Designing a minibinder against a bacterial UspA domain protein

The target is a bacterial protein containing a UspA (universal stress protein A) domain. Its site consists mainly of a helix and a neighboring strand.

Target sequence: MKRLLTATDFSAPSRHAVDRAYRLAAEREWPLHLVHAIAPGMFDELQSMLGGDTPSLNDAAITDARTRMAALNGDPKHARGVVADCEVLQGKPIDSIARHADEIDAGLLVLGARGEGFLRQLTLGSTASRLLRKTRHPMLVVKQAPHESYRRALVTIDFSPASVAALHLVRQVAPDAALILLHAVEIPFEGKMQYANVDPGIIQQYRIQAQLEGMRKLRDLARREALPDADTQLLALHGDAPRLILEQEQEQDCDLIVVGKRGVNMLEELLLGSTTKHVLMESQGDVLVSSDH

Starting minibinder, 77 residues: MINITVLLGKITEEETPEGKFKIIEILGKKIKLPPDSDLPPKHFKLGDKAYQLIKVDDNTYDVIVYDNEDLLKKVLK

Folding the sequences together gives this model.
Amino acid sequence: MKRLLTATDFSAPSRHAVDRAYRLAAEREWPLHLVHAIAPGMFDELQSMLGGDTPSLNDAAITDARTRMAALNGDPKHARGVVADCEVLQGKPIDSIARHADEIDAGLLVLGARGEGFLRQLTLGSTASRLLRKTRHPMLVVKQAPHESYRRALVTIDFSPASVAALHLVRQVAPDAALILLHAVEIPFEGKMQYANVDPGIIQQYRIQAQLEGMRKLRDLARREALPDADTQLLALHGDAPRLILEQEQEQDCDLIVVGKRGVNMLEELLLGSTTKHVLMESQGDVLVSSDH
Amino acid sequence: MINITVLLGKITEEETPEGKFKIIEILGKKIKLPPDSDLPPKHFKLGDKAYQLIKVDDNTYDVIVYDNEDLLKKVLK
């Protein structure tokens, strides 16, 4: 049983995430926590200007937020019989959400992708991206309105513990989704062979052998994890991982992309992996980011 | 350019009033293999693409998909 934590700033992107969280809670019978953060001192200057007899603006904002969140529990179209535990957090949004996730031992954060306007290329400065660097909890970044349960998940595999953890996570979050395991294959010395004008046919044979070895590893993983034969597909592709992931998202009509927070050989806690950054920026579907820490 | 894809194929049999035939499932698509063969073909062409089958297990194959037939011919040389 996992505790879901979702946060709203009452924007349309956050509402997509909230709606997805309610759907997941209903499907999995998981407890749902819903929060809204109010920065400290947000109303201090205005409160001072209005004088000492004016009722607390901060208290009014808290009351309004509680009312708006409680209304979500009463929405028959979206609540699906789920009653979220609602909380107003007082503090900087990123810090207070991360702290609250630790306090409730959250199993999954469900957050909206922000910054989809004119600065789409800078989505990594979004709340979700900044929170990913700050928390150890796995996260579902919601980009689309949740019209249905996830149908097809593209799971990126580099055979690190993080990618295996991502596979376990998607089976818990979307147990009925068809799985496509994608491994992006590296070719040692390919640049040197091209520079030395090695016969293109020889280079292609080398690529094929590397992809077959990647496929062997995928088969072994699928067997060890007892993945269902009927709904699991395996792909070993040569190329740049972010590009392959985004191409296969569209090619296979995936509504969920599953990535590890960091790739092989990355230092813990310092950086968000470049593949994960690109996928978060560029995917059309929702992104499930596992925690390997 | 992406010229070659390696993926997993599973072979099953289907019975129809016309007889038994083998099916290979590739990326969720079912492809009928030639009838009356005890073994699936080592390679075949479908549309603009060519396919090469490498047996892994009883009903499991690694499938190499070539964007065009000429790529397969170069590999088979």

Every structure and binding outcome here is predicted, and none is measured. Residues numbered above 200 are the target's; all others named are the binder's. Each mutant is compared with the baseline, the best design so far.

1. K74L replaces a lysine in the binder's helix that has no steady target contact. Once it is made, the binder is predicted to grip about as tightly as the baseline. Leu74 rests against Gly201, apparently too small a contact to matter, and the baseline stands.

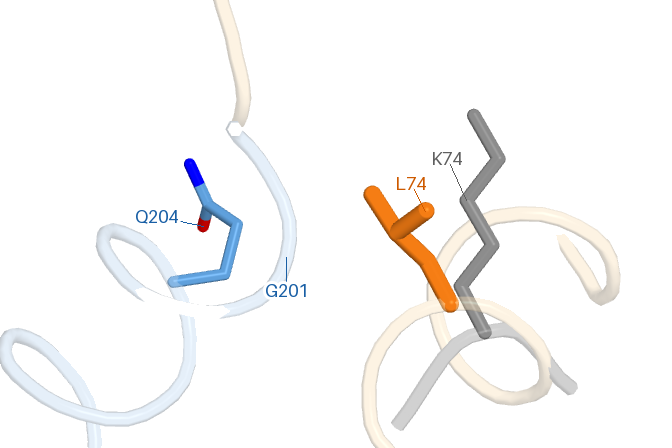
K74L near target Gly201 and Gln204, with the old side chain gray, the new one orange and target residues blue. In every panel, a dashed line is a polar contact in that particular model; only those that persist from model to model count as bonds in the text.

2. V75K changes a helix valine that lies against Ile208 and hydrogen-bonds to Gln205 through its backbone. The prediction is that this makes binding worse. Lys75 still bonds to Gln205 but leaves Ile208, and a charge may suit that nonpolar neighbor poorly. Val75 stays.

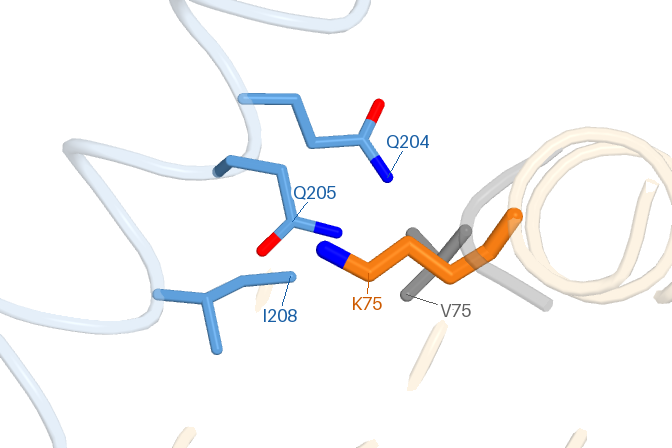
V75K with target Gln204, Gln205 and Ile208.

3. L71F enlarges a helix leucine that only grazes Gln204. After this change, predicted affinity matches the baseline's. Phe71 settles against Gln204, Met1 reaches Arg207 and the Ile2 backbone bonds to Gln204, while Val75 leaves Ile208. These shifts may cancel, and the change is not kept.

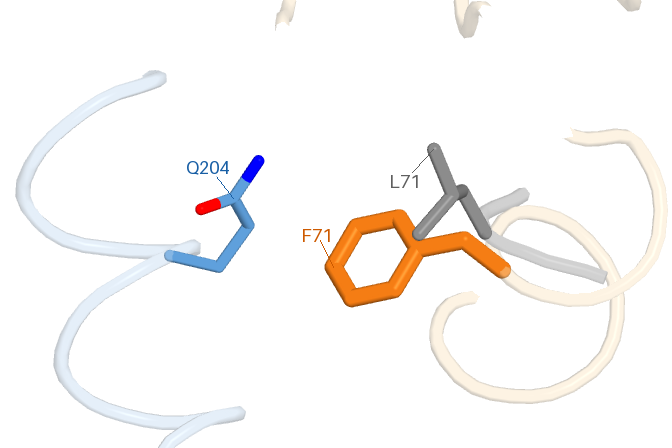
L71F beside target Gln204.

4. L7A trims a leucine in the binder's first strand that leans on Leu235. This mutant's modelled grip is tighter than before. Ala7 just brushes Met215, Leu234 and Leu235. Lys10 trades its salt bridge with Asp229 for a hydrogen bond to that residue's backbone, and Val75 leaves Ile208. The contacts do not explain the gain, though less bulk may let the paired binder and target strands fit better. L7A joins the baseline.

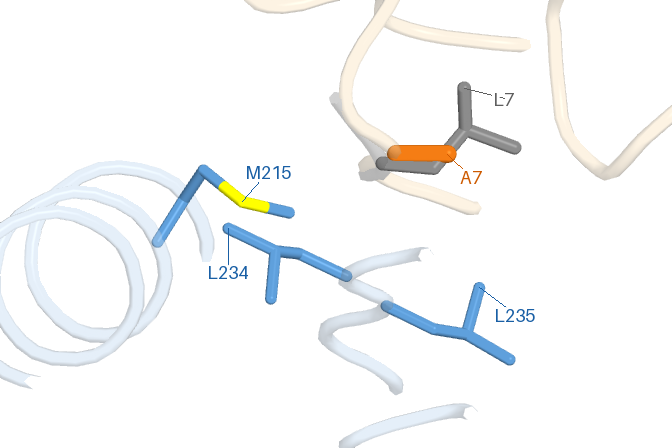
L7A with target Met215, Leu234 and Leu235.

5. L27N puts a polar amide in place of a loop leucine touching Leu235. Once it is made, the binder is expected to hold more loosely than the baseline. Asn27 keeps that contact and hydrogen-bonds to Gln252, which probably fails to repay the cost of stripping water from the amide. Leu27 stays.

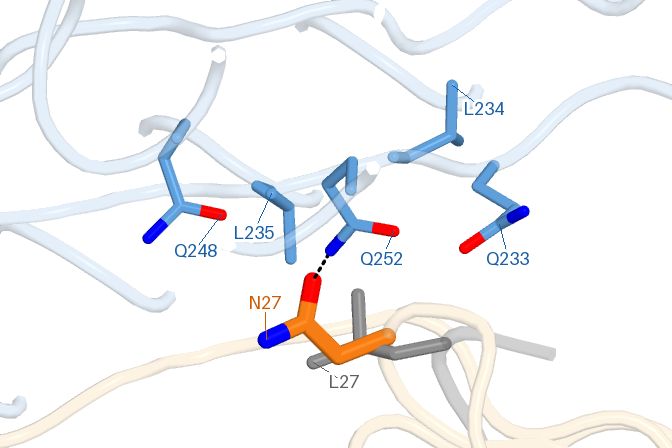
L27N near target Leu235, Gln248 and Gln252.

6. D62Y replaces a strand aspartate that touches Leu212 and Met215 and forms a salt bridge with Arg219. By prediction, this makes binding far worse. Tyr62 keeps both nonpolar contacts, but Arg219 now pairs with Asp57 and parts from Leu8. Asp62 likely holds the arginine in a useful position, and added contacts from Leu27 and Val75 do not compensate. The change is dropped.

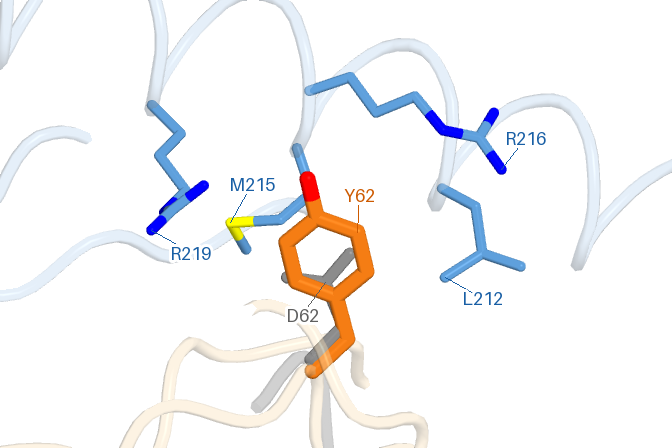
D62Y with target Leu212, Met215, Arg216 and Arg219.

7. L8Y changes a first-strand leucine that nestles against Arg219 and Leu234 and shares a backbone hydrogen bond with the latter. Afterward, computed affinity is about level with the baseline. Tyr8 touches both residues and adds Met215, but the backbone bond goes, as does the bond from Lys10 to Asp229. Extra packing may offset those losses. Leu8 remains.

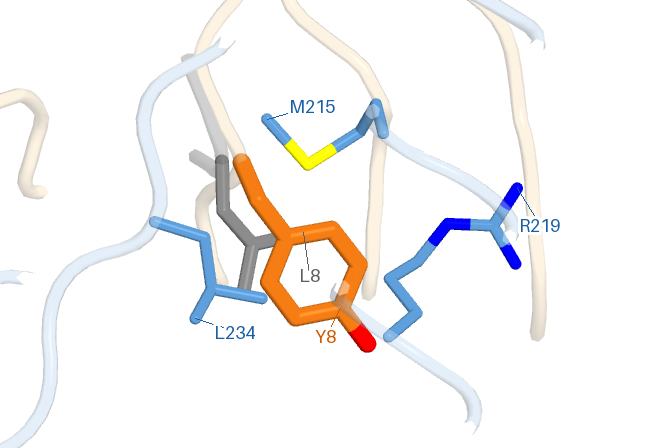
L8Y with target Met215, Arg219 and Leu234.

8. I64Y substitutes an aromatic ring for a strand isoleucine resting on Leu212. The mutant's predicted grip is far looser than before. No reliable bound arrangement emerges, so its contacts cannot be read; tyrosine may simply be too large to fit against the target helix. Ile64 stays.

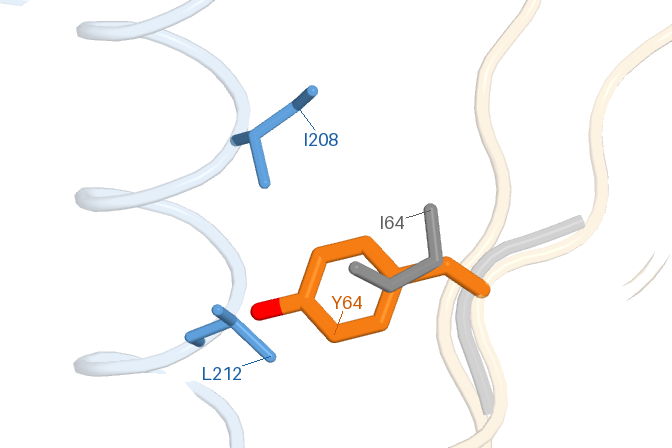
I64Y laid onto the baseline's pose, with target Ile208 and Leu212.

9. V6I adds one carbon to a first-strand valine that contacts Gln211 and Met215 and pairs its backbone with Ala236. Once it is made, the binder is expected to hold about as firmly as the baseline. Ile6 preserves these contacts and adds Leu212, suggesting spare room but little reward for filling it. The baseline keeps Val6.

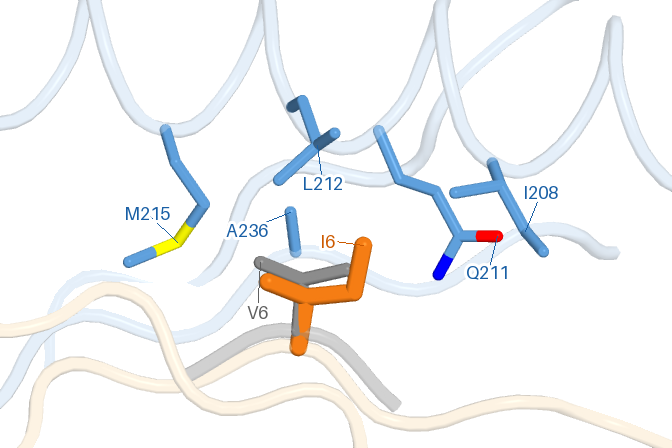
V6I among target Gln211, Leu212, Met215 and Ala236.

10. K10E reverses the charge of a lysine that hydrogen-bonds to the Asp229 backbone. The computed result is weaker binding. Glu10 has no lasting target contact, although Val75 regains Ile208. A carboxylate cannot donate the lost hydrogen bond and is probably repelled by Asp229. Lys10 is retained.

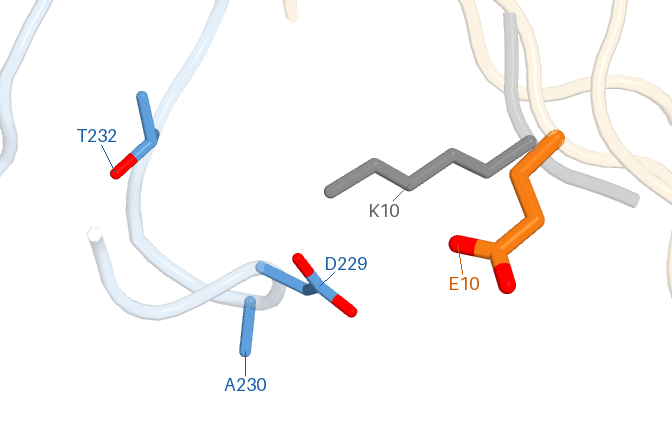
K10E near target Asp229, Ala230 and Thr232.

11. L27H gives the binder a histidine where its loop leucine meets Leu235. After this change, predicted affinity falls far below the baseline's. His27 still touches Leu235 and hydrogen-bonds to Gln248 and Gln252. As with asparagine, new polar bonds seem a poor exchange for a nonpolar side chain. The baseline is unchanged.

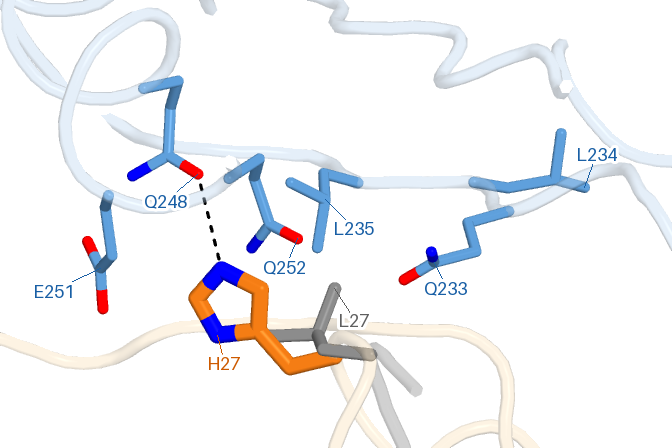
L27H with target Leu235, Gln248, Glu251 and Gln252.

12. L8V shortens the leucine lying against Arg219 and Leu234. This mutant's modelled hold is much looser than before. Val8 keeps the backbone bond to Leu234 but loses both packing contacts, and Ile64 comes off Leu212. Since tyrosine is tolerated here, reach appears to be what matters. Leu8 stays.

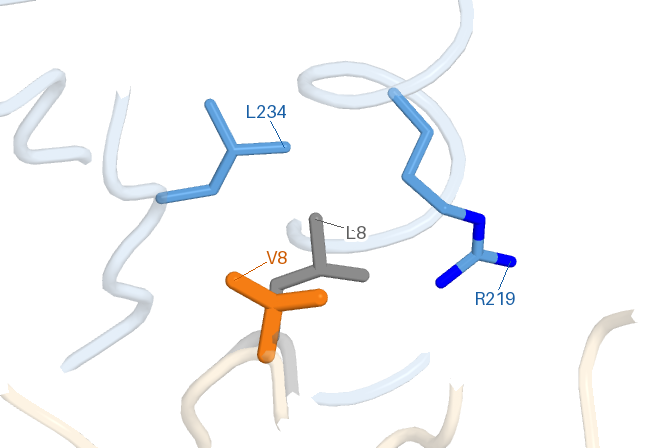
L8V beside target Arg219 and Leu234.

13. L71N puts asparagine in place of the helix leucine that skims Gln204. Once it is made, the binder is predicted to grip more tightly than the baseline. Asn71 makes no steady target contact, but Met1 now lies against Ile203, Gln204 and Arg207, while Ile4 leaves Gln204. A smaller polar residue may let the binder's N-terminus settle more fully than leucine or phenylalanine does. L71N is carried forward.

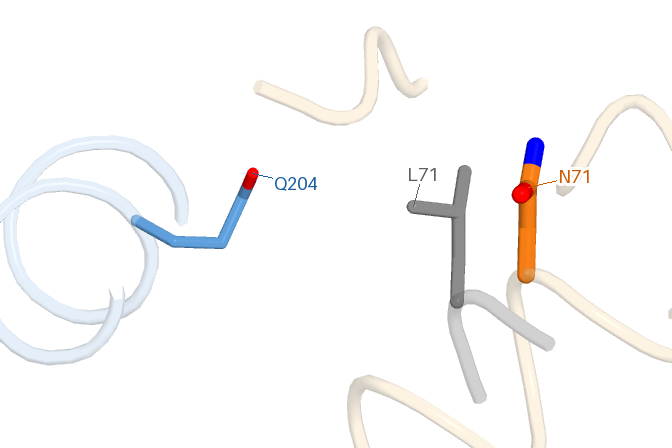
L71N beside target Gln204.

14. N3K replaces a loop asparagine that hydrogen-bonds to Arg207. Afterward, the binder shows a predicted loss of affinity relative to the baseline. Lys3 only brushes Glu247, Met1 leaves Ile203 and Gln204, and Ile2 loses its backbone bond to Gln204, though Ile4 returns there. Repulsion from Arg207 may unsettle the N-terminus. Asn3 stays.

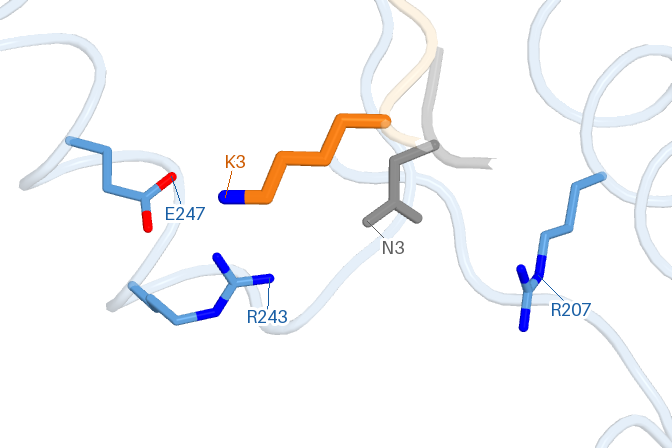
N3K with target Arg207, Arg243 and Glu247.

The best design overall carries L7A and L71N, and is predicted to bind far better than the start, with a confidently modelled interface.

Final sequence: MINITVALGKITEEETPEGKFKIIEILGKKIKLPPDSDLPPKHFKLGDKAYQLIKVDDNTYDVIVYDNEDNLKKVLK

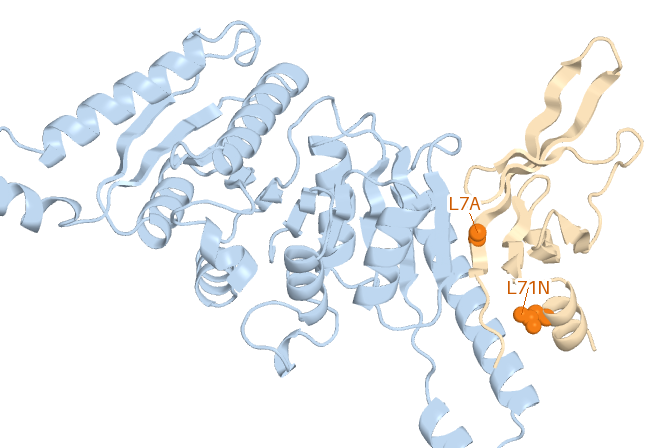
The final complex, with the target pale blue, the binder pale orange and the side chains changed by L7A and L71N as orange spheres.

The predictions favor a binder whose first strand pairs with the target's, through backbone bonds from Val6 to Ala236 and from Leu8 to Leu234. Along it, they favor valine or isoleucine at position 6, a small residue at 7, leucine's reach or more at 8, and lysine over glutamate at 10.

Around that strand, they favor aliphatic side chains on nonpolar patches (Leu27 on Leu235, Ile64 on Leu212, Val75 near Ile208) and an acidic Asp62 paired with Arg219. Asn3 bonding to Arg207 and a small polar residue at 71 appear to help the N-terminus lie on the target helix. They disfavor tyrosine at 62 or 64, valine at 8, lysine at 3 or 75, and polar replacements at 27, even those that add hydrogen bonds.